The target is an archaeal peptidyl-prolyl cis-trans isomerase C, a type of enzyme that speeds rotation about the peptide bond preceding proline. The site is made largely of loops, bordered by helix and strand residues, and mixes hydrophobic side chains with polar and charged ones.

Target sequence: MVQCNASHILVGSMAEAHELIERIKSGEDFEALARKHSICPSGKDGGKLGWFGKGQMVPPFEKAAFAGKEGEVVGPVKTQFGWHVIRINGKK

The binder is a nanobody of 116 residues, starting as: QLQLVESGGGLVQAGGSLRLSCTASGSTVFMGWFRQGPGKEREFVAYILIDRDRIYYADSVKGRFTISRDNAKNTLYLQMNSLKSEDTAVYYCAATRSTSLAGTVWGKGTRVTVSS

Structure prediction before any mutation:
């Protein structure tokens, strides 16, 4: 079974998520942005989620994370929790 | 193990107000309100990150809804003012004790109907 290691930033609007993606692509530190802006409790850890397999995350998040390539920033991804910006840290 | 009980829903005229309550059976690090309107997917309304004392609102409710919490009673409130027909939904309380959303517990929901 394939596993993914990811970090994420959860925000309340698509516009905020797009802005964060552009800032990350311009070189701003993902973990610092997660600590400042994420509305998920994981934000205090820089958005780290660790390794997870299929069935452990809500389906839209899971689909995007497993479809993304290692090193990629994926999103915005809509879930019932809001809008996610996902960084794919590793796959195995 | 963690249980959530919502209350306060009902029928209200557009422009009116309602206050929802949600009591958790234990301590939490995150509590929030979500809603699911007719034929729509569940969407967030407001969150509280308890350990960071941060509050966040969906754009559609900013300025009209106020979330608050009584930490001693593990009770989350949602004051809904200036209600619109598009606020009609089943409102769910959600909470977790973990740093990830995978362990989120949901209440059974309380119905809010806004008539014009």
């Amino acid at each position: 079974m394939v596993q993914c290691n990811a970090s994420h930033i959860l925000v309340g609007s698509m516009a905020e998520a797009h802005e964060l993606i552009e800032r990350i692509k311009s070189g701003e530190d993902f973990e610092a942005l997660a600590r400042k802006h994420s509305i998920c409790p994981s934000g205090k850890d820089g958005g780290k989620l660790g390794w997870f397999g299929k069935g452990q995350m809500v389906p839209p998040f899971e689909k995007a994370a497993f479809a993304g390539k290692e090193g990629e920033v994926v999103g915005p991804v809509k879930t019932q929790f809001g809008w996610h910006v996902i960084r794919i840290n590793g796959k195995k | 193990q963690l249980q959530l009980v919502e209350s306060g829903g009902g029928l209200v005229q557009a422009g009116g107000s309602l206050r929802l309550s949600c009591t958790a059976s234990g301590s939490t690090v995150f509590m929030g309100w979500f809603r699911q309107g007719p034929g729509k997917e569940r969407e967030f309304v407001a969150y509280i990150l308890i350990d960071r004392d941060r509050i966040y609102y969906a754009d559609s409710v900013k300025g009209r809804f106020t979330i608050s919490r009584d930490n001693a009673k593990n009770t989350l409130y949602l004051q809904m003012n200036s209600l619109k027909s598009e606020d009609t939904a089943v409102y769910y309380c959600a909470a977790t004790r973990s740093t990830s959303l995978a362990g989120t517990v949901w209440g059974k929901g309380t119905r809010v109907t806004v008539s014009s």

Numbering is sequential along each chain and follows no antibody scheme. The structures and all effects on binding are computed, not measured. Each mutant is made from, and compared with, the best design so far, called the parent sequence.

The first mutant changes binder threonine 99 to tryptophan, and its predicted affinity sinks below that of the parent sequence. Thr99 rests against target Pro41, and its backbone forms a hydrogen bond with that of target Ser42. The mutant cannot be placed reliably on the target, perhaps because an indole ring is too large where two backbones come so close.

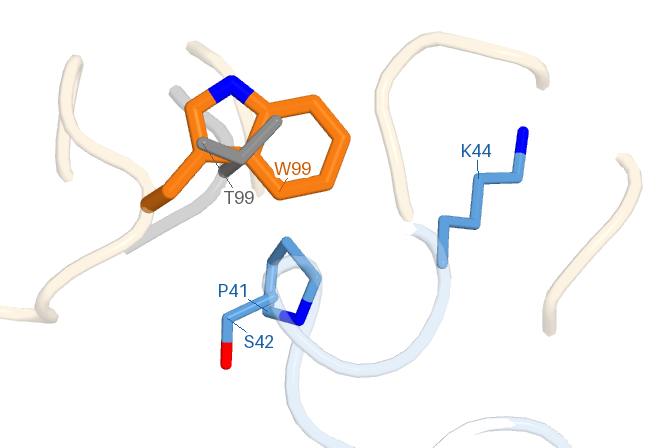
Threonine 99 to tryptophan, with the old side chain gray, the new one orange, and target Pro41, Ser42 and Lys44 blue. Only one of the repeated predictions is pictured each time, with dashes for its possible hydrogen bonds; some don't hold up in repeat predictions, and the text doesn't count them.

According to the structural model, aspartate 51 to phenylalanine decreases binding. Binder Asp51 forms a salt bridge with target Lys44, which an uncharged ring cannot reproduce. That loss, or the added bulk, may be responsible, although the mutant's binding geometry is too uncertain to tell.

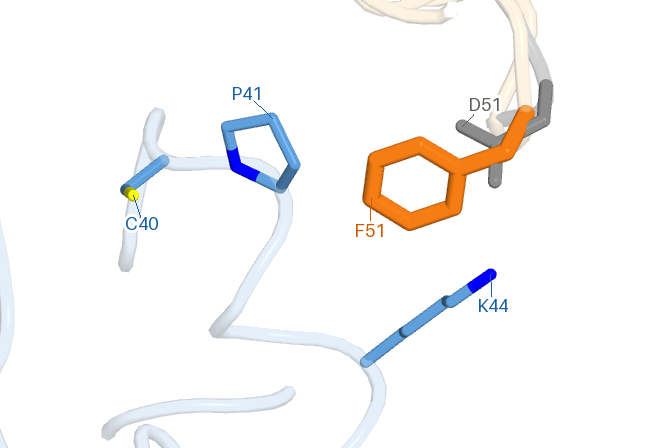
Aspartate 51 to phenylalanine, beside target Cys40, Pro41 and Lys44.

Judged against the parent sequence, arginine 54 to lysine confers about the same predicted binding. Both side chains are long and positive, and both donate a hydrogen bond to the backbone of target Lys36. Nearby, binder Arg52 loses its contact with target Lys44 at no evident cost. The mutation is not carried forward here.

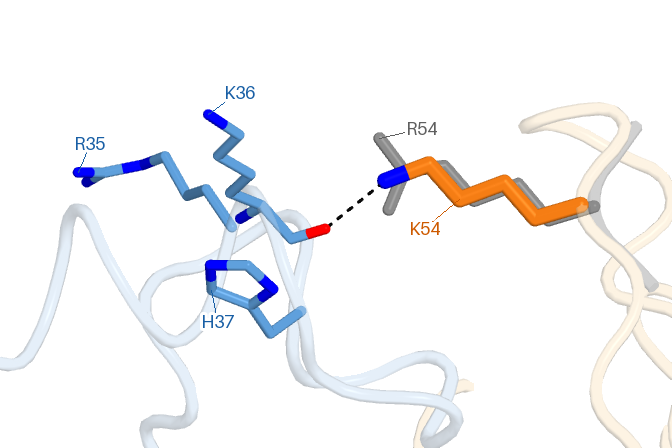
Arginine 54 to lysine, near target Arg35, Lys36 and His37.

With serine 98 to phenylalanine, predicted binding goes down. Binder Ser98 only grazes target Pro41, and the mutant has no dependable bound structure, so the contacts do not explain the loss. A large ring might disturb the binder loop that also carries Thr99.

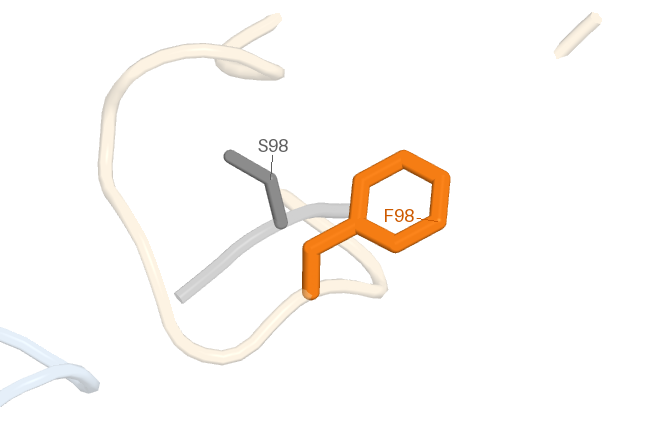
Serine 98 to phenylalanine, with no target residue close enough to be drawn.

The next mutant combines valine 29 to serine, threonine 99 to histidine and leucine 101 to threonine, and its expected affinity falls below the parent's. In the parent, binder Val29 and Thr99 lie against target Pro41, while binder Leu101 meets target Cys40 and Phe81. The mutant's placement is unresolved. More polar side chains plausibly suit these nonpolar partners less well, but no single mutation can be blamed.

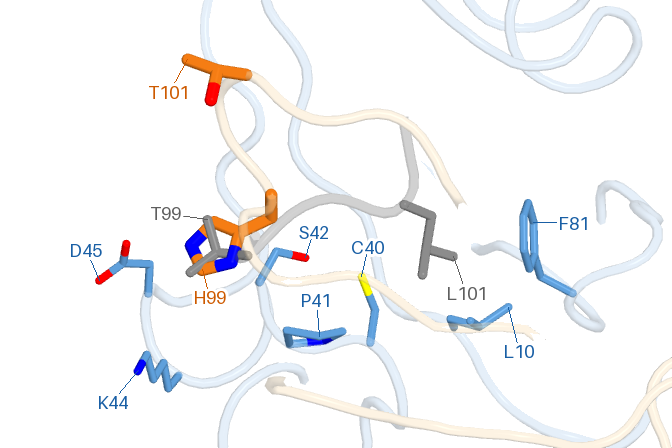
Threonine 99 to histidine and leucine 101 to threonine, laid onto the parent's pose near target Cys40, Pro41, Ser42 and Phe81.

The model indicates that arginine 54 to phenylalanine weakens binding. Phenylalanine has no side-chain donor to replace the hydrogen bond to the backbone of target Lys36, and no trustworthy complex emerges. Since lysine is tolerated here, the position seems to prefer a flexible, positive hydrogen-bond donor.

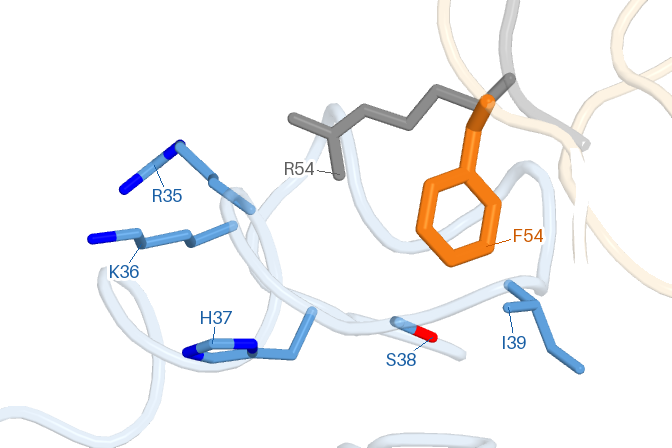
Arginine 54 to phenylalanine, superimposed on the parent's pose beside target Arg35 through Ile39.

Relative to the parent sequence, tyrosine 47 to phenylalanine, aspartate 51 to tryptophan and tyrosine 56 to asparagine together confer diminished predicted binding. Both binder tyrosines touch target Ile39, and Tyr47 also hydrogen-bonds to the backbone of target Phe81. The mutant gives up a hydroxyl, the charge that pairs with target Lys44, and a ring beside Ile39. Its new contacts are uncertain, and any of these losses could matter.

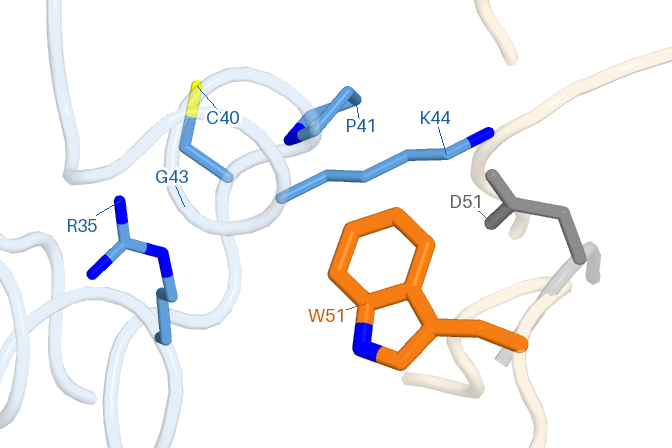
Aspartate 51 to tryptophan, near target Arg35, Pro41 and Lys44.

For tyrosine 47 to lysine, computed binding drops. The parent's ring covers part of target Ile39 while bonding to the backbone of target Phe81, whereas the mutant finds no well-defined position. A likely difficulty is that a charge is costly to bury beside a hydrophobic side chain.

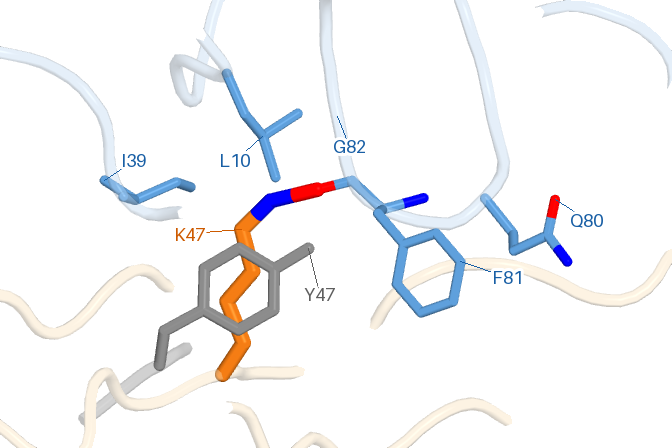
Tyrosine 47 to lysine, with target Ile39, Gln80 and Phe81.

The affinity of the phenylalanine 30 to tryptophan mutant is predicted to stay level with the parent's. The larger ring keeps the contact with target Pro41 and also reaches target Phe81. An added contact need not bring a net benefit, and the parent sequence is retained.

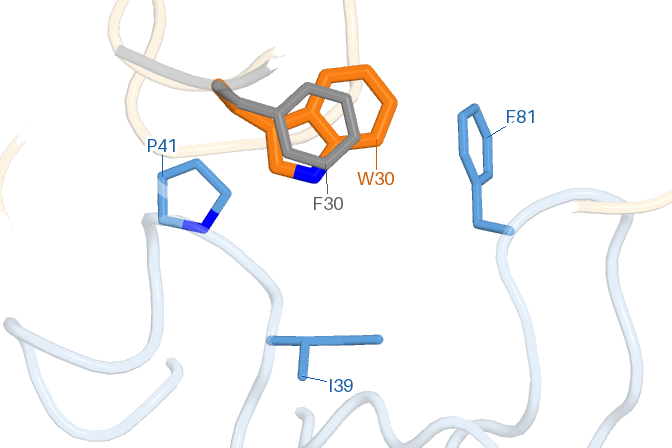
Phenylalanine 30 to tryptophan, among target Ile39, Pro41 and Phe81.

In the model, combining phenylalanine 30 to isoleucine, tyrosine 47 to lysine and leucine 101 to isoleucine decreases binding. Between them, the original residues contact target Ile39, Cys40, Pro41 and Phe81, but their replacements cannot be located with confidence. Binder Lys47 is unfavorable alone and may be enough to account for this, so little can be concluded about either isoleucine.

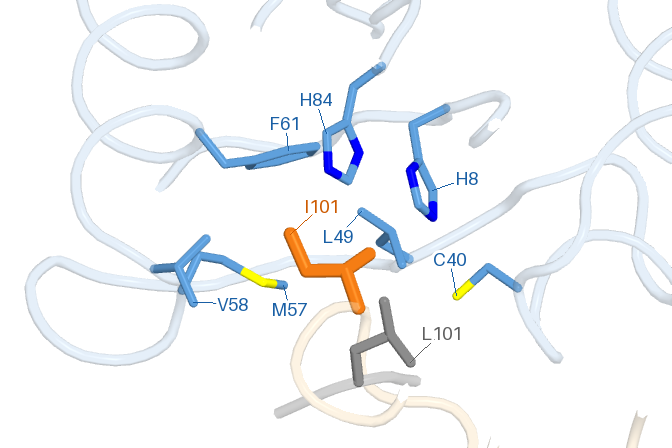
Leucine 101 to isoleucine, with target residues including His8, Cys40 and His84.

Compared with the parent sequence, threonine 99 to leucine confers weaker predicted binding. No reliable structure shows whether the contacts with target Pro41 and Ser42 survive. Leucine, like tryptophan, is larger than threonine and lacks its hydroxyl and its branch next to the backbone, which suggests that this spot favors threonine's compact shape.

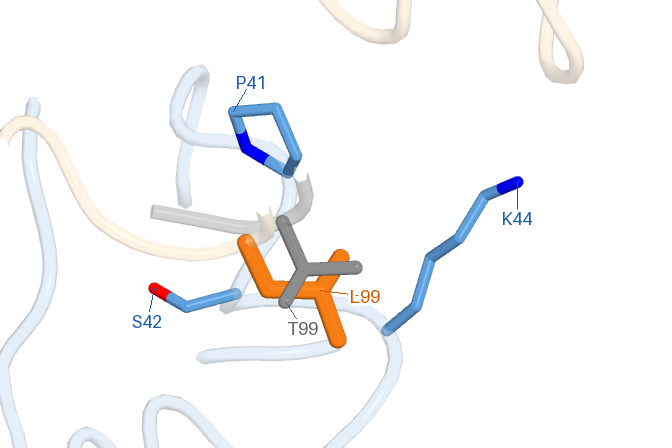
Threonine 99 to leucine, beside target Pro41, Ser42 and Lys44.

When arginine 52 to phenylalanine, tyrosine 56 to glutamate and serine 100 to arginine come together, predicted binding goes down. In the parent, binder Arg52 bonds to the backbone of target Arg35 and leans on target Lys44, binder Tyr56 meets target Ile39, and binder Ser100 just brushes the target's Leu49. The mutant's arrangement is unclear. A negative charge beside Ile39 is one possible cause among several.

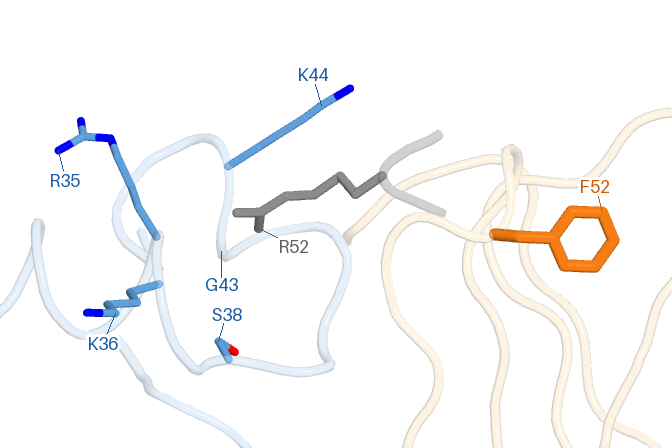
Arginine 52 to phenylalanine, laid onto the parent's pose near target Arg35, Lys36 and Lys44.

The leucine 49 to asparagine mutant's expected affinity remains about level with the parent's. Binder Leu49 sits against target Ile39, Cys40 and Pro41, whereas asparagine makes no lasting contact. The nanobody shifts, and its Phe44, Tyr47 and Arg52 lose their hydrogen bonds to the target backbone. In apparent compensation, binder Glu41 gains a salt bridge with target Lys78, and binder Phe44 reaches target Ile39. Similar predictions can therefore conceal different interfaces. The parent sequence stays.

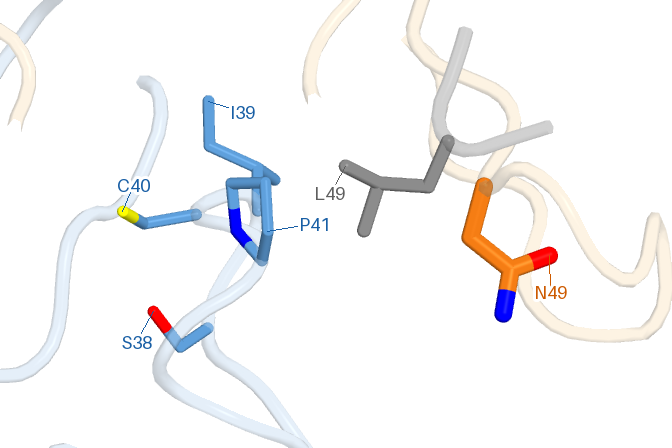
Binder leucine 49 to asparagine, next to target Ser38, Ile39, Cys40 and Pro41.

According to the model, tyrosine 56 to phenylalanine leaves binding essentially unaffected. Either ring contacts target Ile39, so the hydroxyl appears dispensable, although the backbone hydrogen bond between binder Phe44 and target Gln80 is lost. The mutation is not kept.

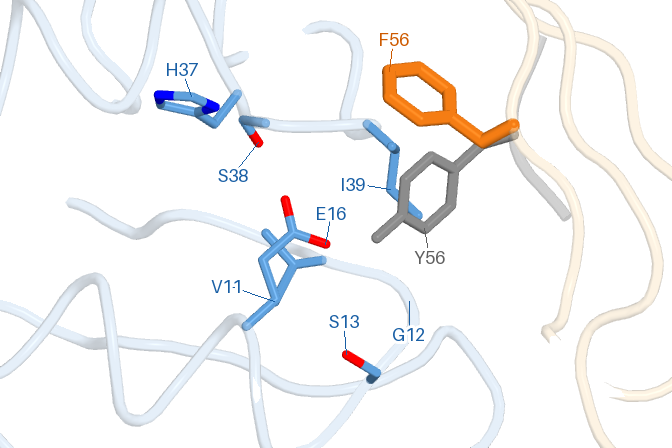
Tyrosine 56 to phenylalanine, near target Val11, Gly12 and Ile39.

Judged against the parent sequence, tyrosine 56 to methionine confers improved predicted binding. Methionine keeps the contact with target Ile39 and adds target Val11 and Gly12. Binder Arg54 also gains a hydrogen bond to the backbone of target Ser38 and a contact with Ile39. A flexible nonpolar chain probably follows this surface better than a rigid ring does. This mutant becomes the parent sequence.

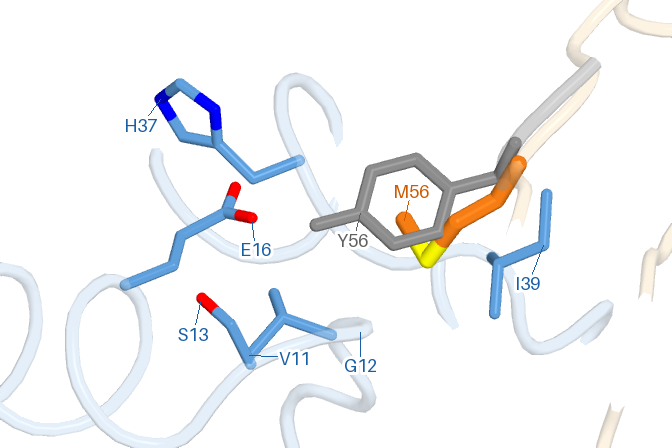
Tyrosine 56 to methionine, near target Val11, Gly12 and Ile39.

With leucine 49 to lysine, threonine 96 to lysine and leucine 101 to tyrosine, computed binding falls steeply. The two binder leucines cover target Ile39, Cys40, Pro41 and Phe81, while binder Thr96 only skims Pro41. The mutant has no credible placement. Two new charges and a bulkier ring may fit this nonpolar patch poorly, but their effects cannot be separated.

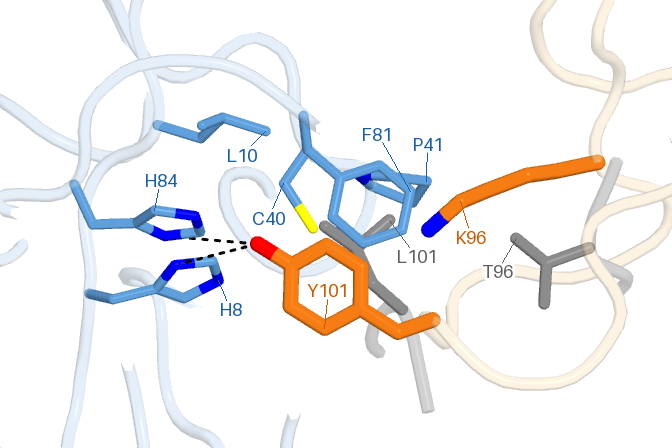
Leucine 101 to tyrosine and threonine 96 to lysine, with target His8, Cys40, Pro41 and Phe81.

The threonine 104 to tryptophan mutant's predicted affinity rises far above the parent's. Threonine scarcely reaches target Phe81, whereas the broad indole lies against it. Binder Phe30 also gains a contact with target Cys40, and binder Leu101 with target His8. The likely benefit is fuller burial of Phe81, from a position that, unlike 99, seems to have room for a large ring. Trp104 joins Met56 in the parent sequence.

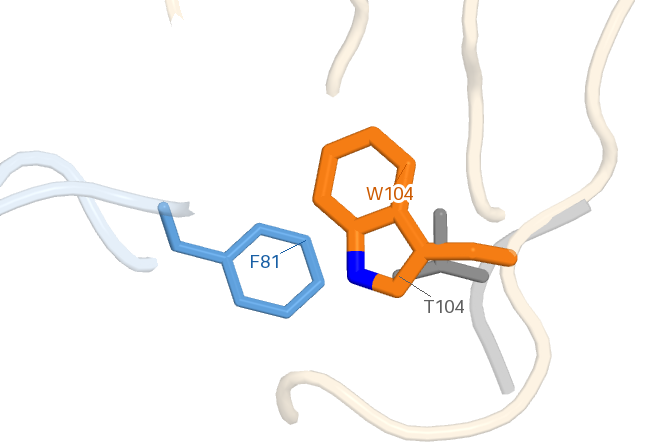
Threonine 104 to tryptophan, beside target Phe81.

In the structural model, phenylalanine 30 to isoleucine, tyrosine 47 to isoleucine and arginine 54 to lysine together increase binding. Binder Ile30 keeps the current parent's contacts with target Ile39 and Pro41 but loses Cys40. Binder Ile47 still meets Ile39, giving up both the packing and the hydrogen bond with target Phe81. Binder Lys54 touches Ile39 and bonds to the backbone of target Lys36 and Ser38, but no longer Arg35.

These thinner contacts do not explain the gain, and no one mutation can take the credit. The result does suggest that neither 30 nor 47 needs a ring in this setting. All three mutations enter the parent sequence.

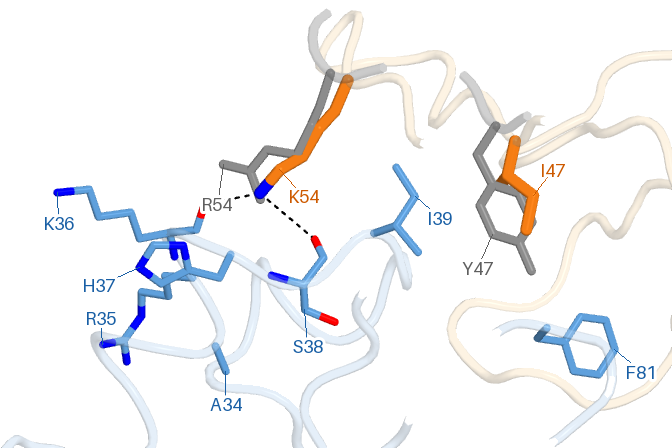
Arginine 54 to lysine and tyrosine 47 to isoleucine, with target Lys36, Ser38, Ile39 and Phe81.

For arginine 52 to lysine, predicted binding stays about where it is. Binder Arg52 lies along target Lys44, while the lysine replacing it finds no consistent partner. That contact probably contributes little, and the parent sequence is unchanged.

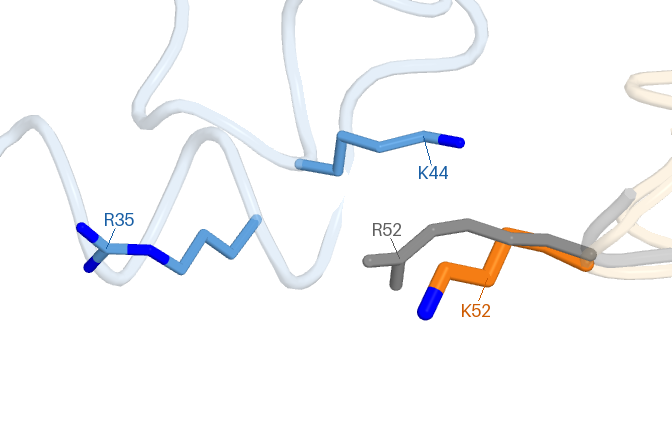
Arginine 52 to lysine, near target Arg35 and Lys44.

The best design overall carries phenylalanine 30 to isoleucine, tyrosine 47 to isoleucine, arginine 54 to lysine, tyrosine 56 to methionine and threonine 104 to tryptophan. Its interface is modelled with confidence, and it is predicted to bind far better than the starting nanobody.

Final sequence: QLQLVESGGGLVQAGGSLRLSCTASGSTVIMGWFRQGPGKEREFVAIILIDRDKIMYADSVKGRFTISRDNAKNTLYLQMNSLKSEDTAVYYCAATRSTSLAGWVWGKGTRVTVSS

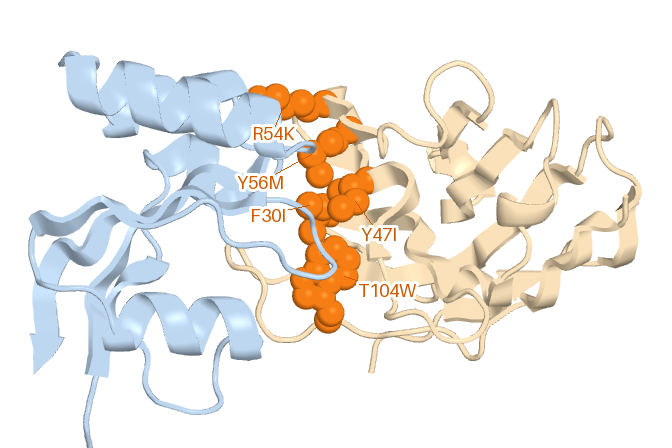
The whole final complex, with the target pale blue, the binder pale orange, and side chains that differ from the start as orange spheres.

The predictions favor a binder that surrounds target Ile39, Pro41 and Phe81 with well-fitted hydrophobic side chains. Around Phe81, tryptophan at binder position 104 brings the largest predicted gain, joining binder Leu101 and the unvaried Phe34, Phe44 and Trp106. Around Ile39 and Pro41, aliphatic side chains serve well: methionine is preferred to either ring tried at binder position 56, and isoleucines at 30 and 47 work in combination with Lys54, alongside Val29 and Leu49.

Among the binder's polar positions, the predictions favor a long, positive donor at 54 to reach the backbone of target Lys36 and Ser38, and compact threonine at 99, where the two backbones bond. Arginine and lysine do about equally well at 52. They argue against bulky replacements at 98 and 99, phenylalanine at 51 or 54, and lysine at 47. Mutants that alter Leu101 all fare worse in the model, though always alongside other mutations, so keeping that leucine is the cautious choice.